Designing a minibinder against a Vibrionaceae methionine aminopeptidase

The target is methionine aminopeptidase from Vibrionaceae.

Target sequence: MFLIGDVAPADKRLCMVAQEALYLGMKQVKPGATVGDIGTAIEKYIKENNKKNPRNKFSIVKDFCGHGIGNEFHEEPQVVHYKNFDRRVLKEGMCFTIEPMINAGKFGCSIDGEDNWTVYTGDGKNSAQWEHTIVVTKDGCEVLTLRSDETIPRLMFN

Starting binder: GRAVTARFRDENGVVSNIMVSGSPEAQKLLLKAARKSKGRMTRKEIEELVEEVAKVAGSPVEVINSFRVR

Folding the sequences together gives this model.
Amino acid sequence: MFLIGDVAPADKRLCMVAQEALYLGMKQVKPGATVGDIGTAIEKYIKENNKKNPRNKFSIVKDFCGHGIGNEFHEEPQVVHYKNFDRRVLKEGMCFTIEPMINAGKFGCSIDGEDNWTVYTGDGKNSAQWEHTIVVTKDGCEVLTLRSDETIPRLMFN
Amino acid sequence: GRAVTARFRDENGVVSNIMVSGSPEAQKLLLKAARKSKGRMTRKEIEELVEEVAKVAGSPVEVINSFRVR
């Protein structure tokens, strides 16, 4: 994440929370875990953050989810980033994204009608997103999109 | 102040996020680049964009890469 200009401490925390939410979601990934375990862990972390920071509560954007890569043109598995009961079992070799978007306010968003790409928060407060593509390994996952300047390992043992 | 964040995916699928707070000119530059590219740029183009945005903003670049759960 590159920060430029008069970035407030709360916006830096927002970026860090989005990244940590992603990492905790990835820590759930191993053969035998469920797709639902990912979003459940992410939501748990955001709720814990909000208890510690009650004047600056964050929310998980519900309009976007992670998706499968390389197996089908369909977006499977669809990885919801909040608490859910998706019992689909993760298997070695499955490849998908985890990409939580965290708002500094309410979760509502809208998409620009002209470019169909730009996302606005409904309340005009800031948002941060972090994303990785992962593959399920025998004992966890491999982070296929890891940057060299990240401190997590490429091979996560979960 | 308000911030603008844009997400760019490079030729290896690696995502970079750029947040600009303040400087309406730097924010407009970032958004224009994001819309034109549809969030896809080479790693070199992303690095060049970061430098150009920082120059327009009159601000150094701070990099946040990871932190540990506490």
């Amino acid at each position: 994440m590159f920060l430029i200009g008069d970035v407030a401490p709360a916006d830096k925390r927002l970026c860090m929370v989005a990244q940590e939410a992603l990492y905790l979601g990835m820590k759930q990934v191993k053969p035998g875990a469920t797709v639902g375990d990912i979003g459940t862990a992410i939501e748990k972390y955001i709720k814990e953050n909000n208890k510690k920071n009650p004047r600056n509560k964050f929310s998980i954007v519900k309009d976007f989810c992670g998706h499968g890569i390389g197996n089908e043109f369909h977006e499977e598995p669809q990885v919801v980033h909040y608490k859910n009961f998706d019992r689909r079992v993760l298997k070695e070799g499955m490849c998908f994204t985890i990409e939580p978007m965290i708002n500094a306010g309410k979760f509502g968003c809208s998409i620009d009608g002209e470019d169909n790409w730009t996302v606005y928060t409904g309340d005009g407060k800031n948002s941060a997103q972090w994303e990785h593509t992962i593959v399920v390994t025998k004992d966890g996952c491999e982070v296929l999109t890891l940057r060299s300047d990240e401190t997590i390992p490429r091979l996560m043992f979960n | 102040g308000r911030a603008v964040t844009a997400r760019f995916r490079d030729e290896n699928g690696v995502v970079s996020n750029i947040m600009v707070s303040g400087s309406p000119e730097a924010q407009k530059l970032l958004l224009k680049a994001a819309r034109k590219s549809k969030g896809r740029m080479t790693r070199k183009e992303i690095e060049e964009l970061v430098e150009e945005v920082a120059k327009v903003a009159g601000s150094p670049v701070e990099v946040i890469n990871s932190f540990r759960v506490r």

Nothing here is measured in the lab: every structure is predicted, and every outcome reflects how the prediction rates the interface.

The first variant makes T5L in the binder's first strand, and V14N and N17S in its second. T5 and N17 hydrogen-bond to the target backbone at S127 and Q129, while V14 rests against target T145 and R147. The variant scores below the starting design, which remains the template for further substitutions. L5 finds a backbone bond to target V119, but N14 loosens its contacts, and the shorter S17 loses the bond to Q129. These losses may outweigh the gain.

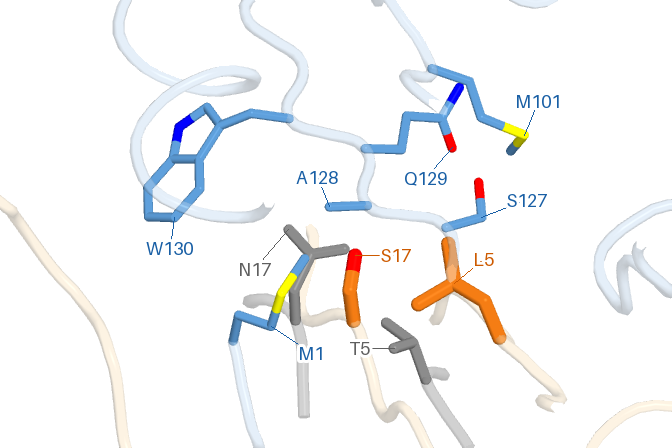
N17S and T5L near target M1, S127 and Q129, with old side chains gray, new ones orange and target residues blue. Dashes in these pictures mark polar contacts in a single prediction; the discussion ignores those that don't recur across predictions.

Next come two loop substitutions, A3E and F67N. The backbone of A3 bonds to target N126, and F67 lies against target M16 and E20. The pair scores below the template. E3 brings a negative charge close to target D11, and the small, polar N67 holds no lasting contact, so repulsion and lost packing are both plausible costs.

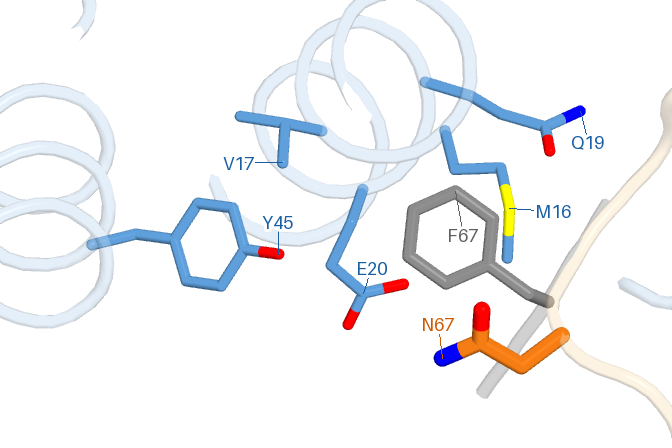
F67N beside target M16, Q19 and E20.

R9M, N17H and S21N alter the first two strands. R9 forms a salt bridge with target E131, N17 bonds to the target backbone at F2 and Q129, and S21 pairs with target I4 and D6. This variant also falls below the template. H17 still reaches Q129, but N21 loses a backbone bond to D6, M9 disengages, and binder R7 loses its bridge to target E99. Weaker charge pairing is one likely cause.

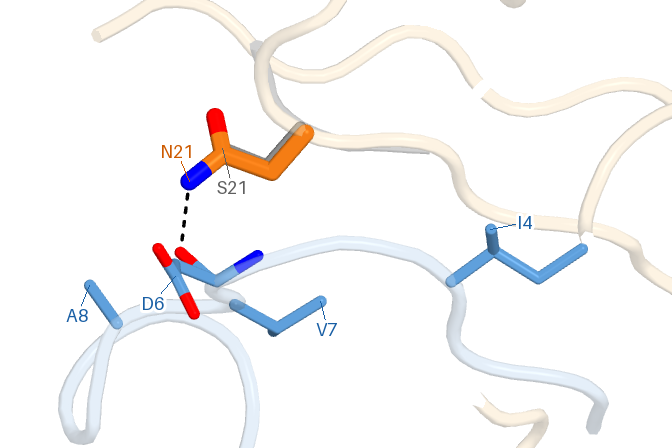
S21N near target I4, D6 and V7.

A3E returns with P60F and E62I. A3 bonds to target N126, and the loop residue P60 only grazes target L3 and I4. E62, in the third strand, pairs with the backbone of target L3 and forms a salt bridge with target K12. The result scores far below the template. The model cannot place this binder reliably, so its contacts offer no explanation, although isoleucine could not keep the salt bridge.

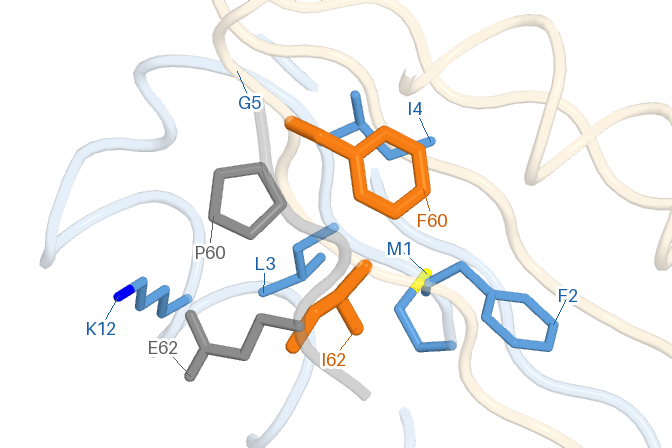
E62I and P60F, laid onto the template's pose, near target L3, I4 and K12.

The following variant combines A3P, K38I and E62R. A3 and E62 start with the same contacts, and the loop residue K38 brushes target D115 and W117. It scores below the template. P3 settles against target N126 and I38 against W117, while R62 keeps its backbone pairing and bonds to target G5. Reversing the charge removes the bridge to target K12, which may be the larger effect.

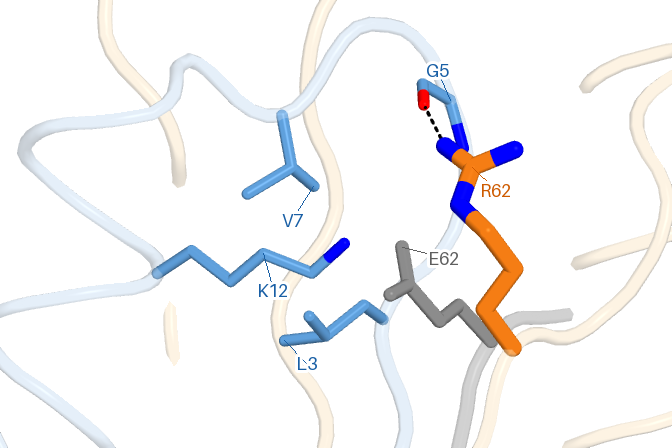
E62R near target L3, G5 and K12.

A3G, R35Y and F67L replace the alanine bonded to target N126, a first-helix arginine bridged to target D115, and the phenylalanine against target M16 and E20. Together they score below the template. G3 nearly loses contact, Y35 touches D115 without a charge to pair with it, and the smaller L67 lies against target M16 and Q19. Any of the three could contribute.

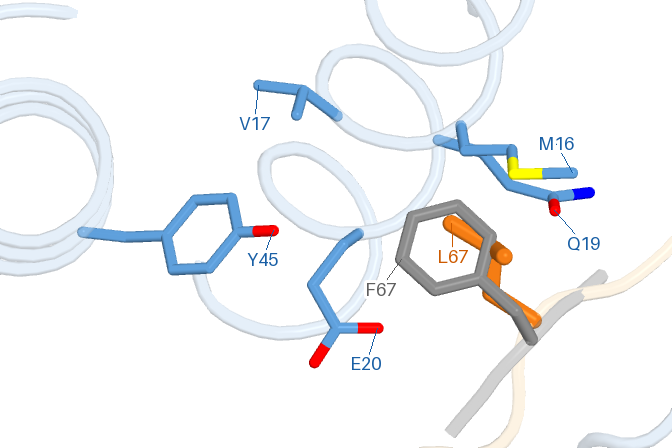
F67L near target M16, Q19 and E20.

R9E, S21Q and E62I change strand residues that meet target E131, I4 and D6, and L3 and K12, respectively. The variant lands far below the template, and its position on the target is too uncertain to read. Removing two salt bridges, while putting an acid where R9 faced E131, is a plausible reason.

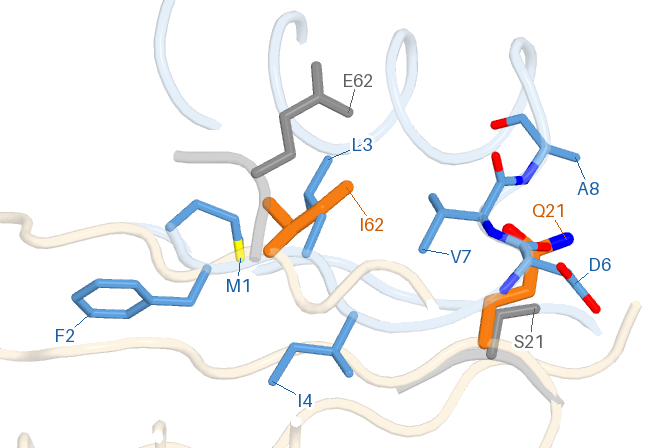
E62I and S21Q, laid onto the template's pose, near target L3, I4 and D6.

A3P now appears with S66D. A3 bonds to target N126, and S66, in the binder's C-terminal loop, touches Q19 and Y23 on a target helix. This pair scores far above the template and replaces it. P3 rests against N126, while D66 moves to target E150 and T151, hydrogen-bonding to both the backbone and side chain of T151. Binder V15 and N65 also gain bonds, to target R147 and M1. Aspartate is a good hydrogen-bond acceptor and may anchor the loop, though neither substitution is tested alone.

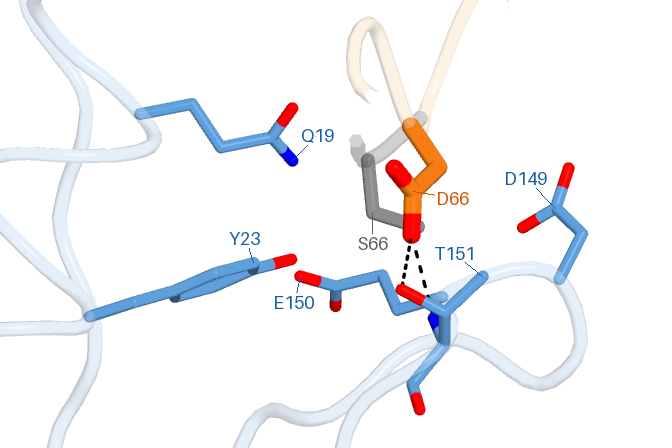
S66D among target Q19, Y23, E150 and T151.

On this template come A6R, S21V and K38R. A6, in the first strand, has no persistent partner, S21 meets target I4, D6 and V7, and K38 lies against target W117. The variant scores above the template, and all three substitutions are carried forward. R6 bonds to the backbone of target V119, and R38 to that of target D115 while staying against W117. V21 keeps the I4 pairing, and binder R35 adds a bridge to target D112. The long arginines probably help secure this acidic region, but the credit is shared.

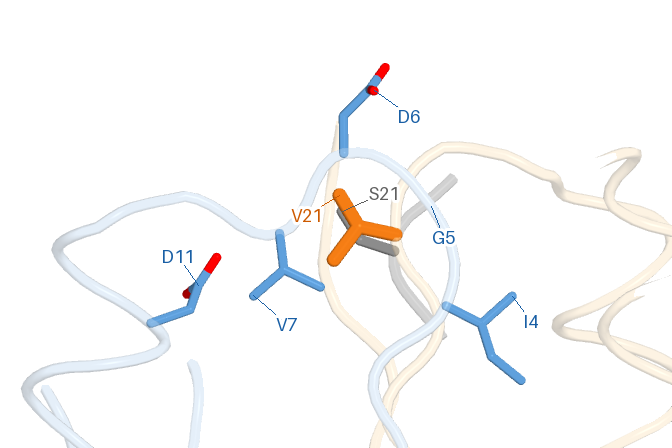
S21V beside target I4, D6 and V7.

M19Y, N65Y and F67V follow. M19, in the second strand, pairs with target F2 and I4, and the loop residue N65 bonds to target M1, Q19 and D149. F67 by now nestles among target M1, K12, C15, M16 and W130. This set scores far below the template. Y19 gains bonds to target D11 and N126, but Y65 loses those to M1 and D149, and V67 touches only M16 and Q19. The losses along the loop seem to dominate.

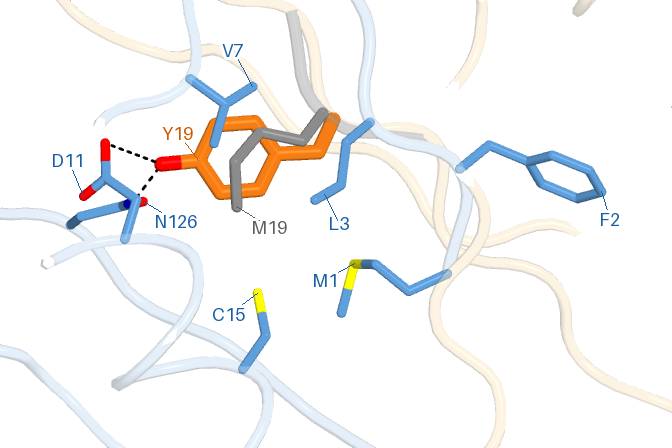
M19Y near target L3, D11, C15 and N126.

G39Q and F67M change a loop glycine that skims target W117 and the phenylalanine in that largely hydrophobic pocket. They score below the template. Q39 reaches W117, and M67 keeps most of the pocket but loses target M1. A flexible chain may fill the space less well than a ring, though losing glycine's backbone freedom could also matter.

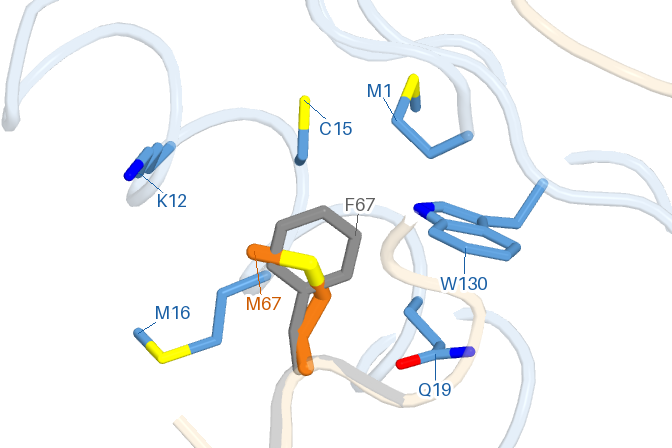
F67M among target C15, M16 and W130.

The next variant carries V21A, K32R and V56I. V21 meets target I4, D6 and V7, whereas the helix residues K32 and V56 have no regular target partner. It scores about level with the template, which is kept. A21 preserves the same contacts and the other two stay unengaged, suggesting that position 21 does not need valine's bulk.

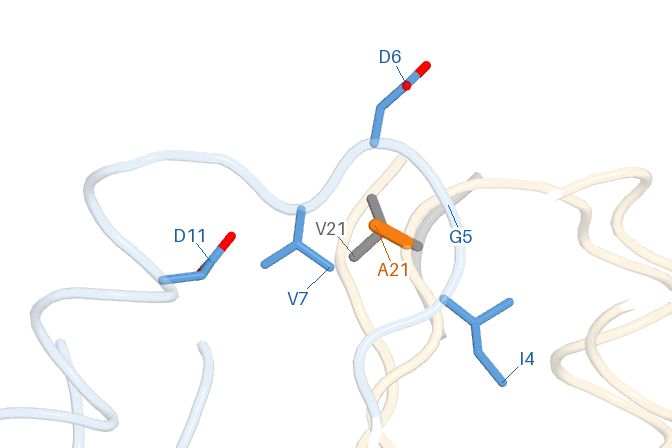
V21A beside target I4, D6 and V7.

V53I alters a second-helix contact with target I4, and D66R replaces the aspartate bonded to target T151. The outcome is far below the template. I53 still touches I4, but R66 abandons E150 and T151, making just a backbone bond to target Q19. Loss of the T151 anchor is the likelier cause.

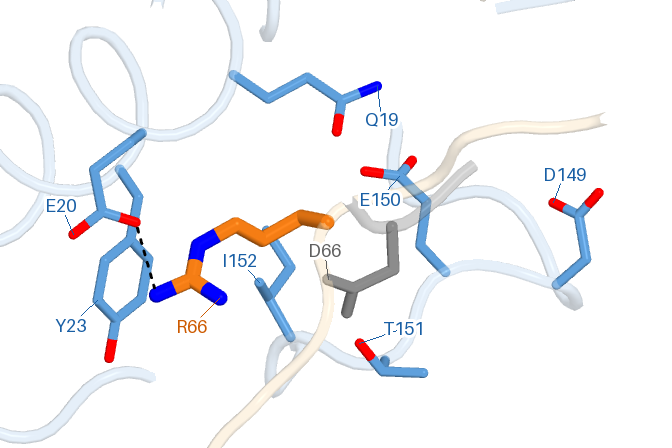
D66R near target Q19, E150 and T151.

S16L, R35N and N65L come next. S16, in the second strand, touches target F2, R35 bridges target D112 and D115, and N65 bonds to target M1, Q19 and D149. The variant scores far below the template. L16 stays against F2, but N35 loses both bridges and L65 loses its hydrogen bonds. Mere contact seems a poor replacement for these polar interactions.

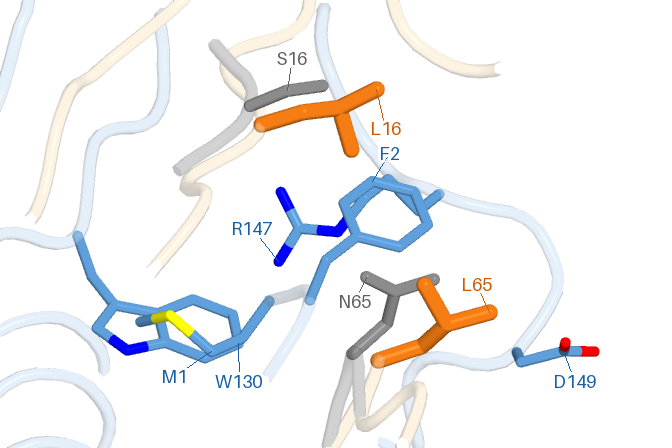
N65L and S16L near target M1, F2 and D149.

R35L, D66Q and R68I replace the binder's partners for target D112 and D115, T151, and E20, respectively; the loop residue R68 also lies against target Y23. These score far below the template. L35 merely touches D115, I68 hardly reaches E20, and Q66 has no stable contact. Even a polar side chain fails to hold T151 here, so aspartate's length or charge may matter, although the lost salt bridges confound the comparison.

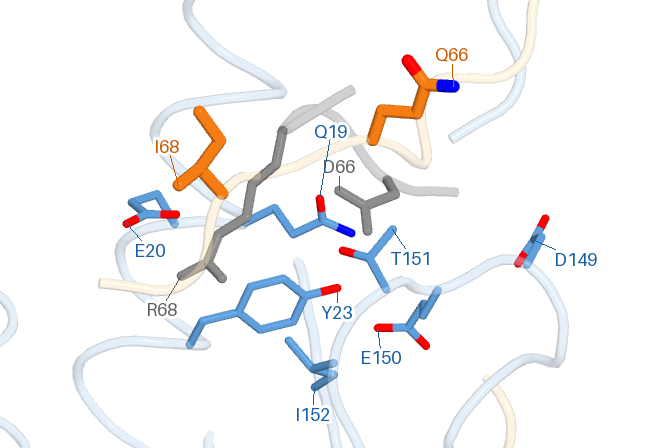
D66Q and R68I near target E20, Y23 and T151.

V14T and R40S change a strand residue against target T145 and a loop residue with no consistent partner. The score is essentially unchanged, and the template stays. T14 only grazes target T145 and R147, and S40 remains unengaged, so both positions appear peripheral.

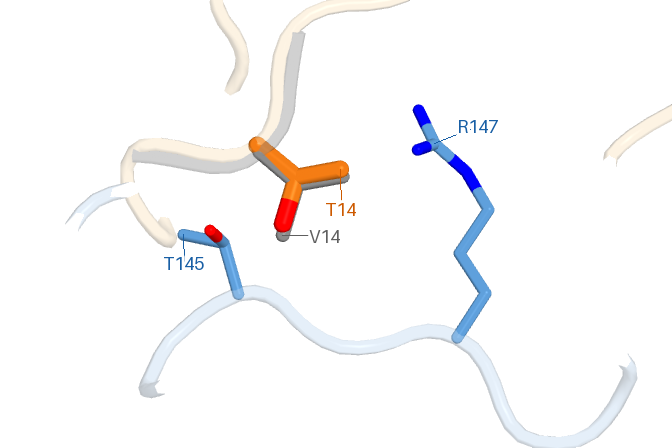
V14T near target T145 and R147.

The best design carries A3P, A6R, S21V, K38R and S66D. It scores far above the starting binder, and its interface is predicted with confidence.

Final binder: GRPVTRRFRDENGVVSNIMVVGSPEAQKLLLKAARKSRGRMTRKEIEELVEEVAKVAGSPVEVINDFRVR

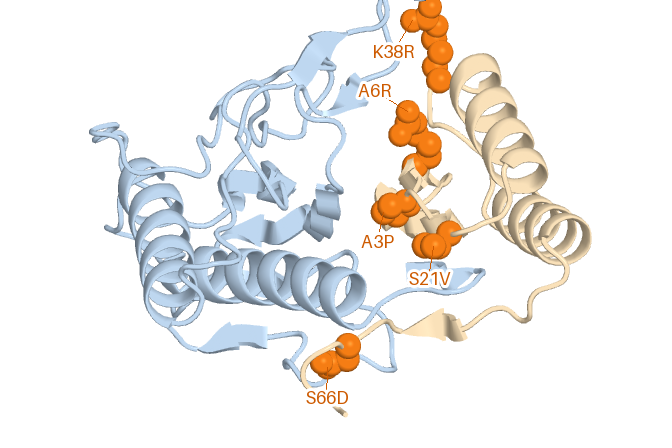
The final complex, with the target pale blue, the binder pale orange and the side chains that differ from the start as orange spheres.

The predictions favor a binder that clasps the target's N-terminal strand, M1 to I4, through backbone pairing from binder positions 17, 19, 21, 62 and 64. Hydrophobic binder residues I18, V50, V53, A54, V61 and V63 cover target F2 and I4, and a small side chain suffices at 21.

Around this core, they favor binder arginines at 7 and 9 for target E99 and E131, at 35 for D112 and D115, and at 68 for E20, with those at 6 and 38 reaching the target backbone. Glutamate suits position 62, opposite target K12. The binder's C-terminal loop fares best with asparagine at 65 for target M1 and D149, aspartate at 66 for target T151, and phenylalanine at 67 for the pocket around target M16 and W130.

Because substitutions are always tested in groups, these individual preferences are inferences. The predictions argue against removing or reversing the paired charges, placing an acid at binder position 3 near target D11, replacing the hydrogen-bonding side chains at 65 and 66, and giving up the aromatic ring at 67.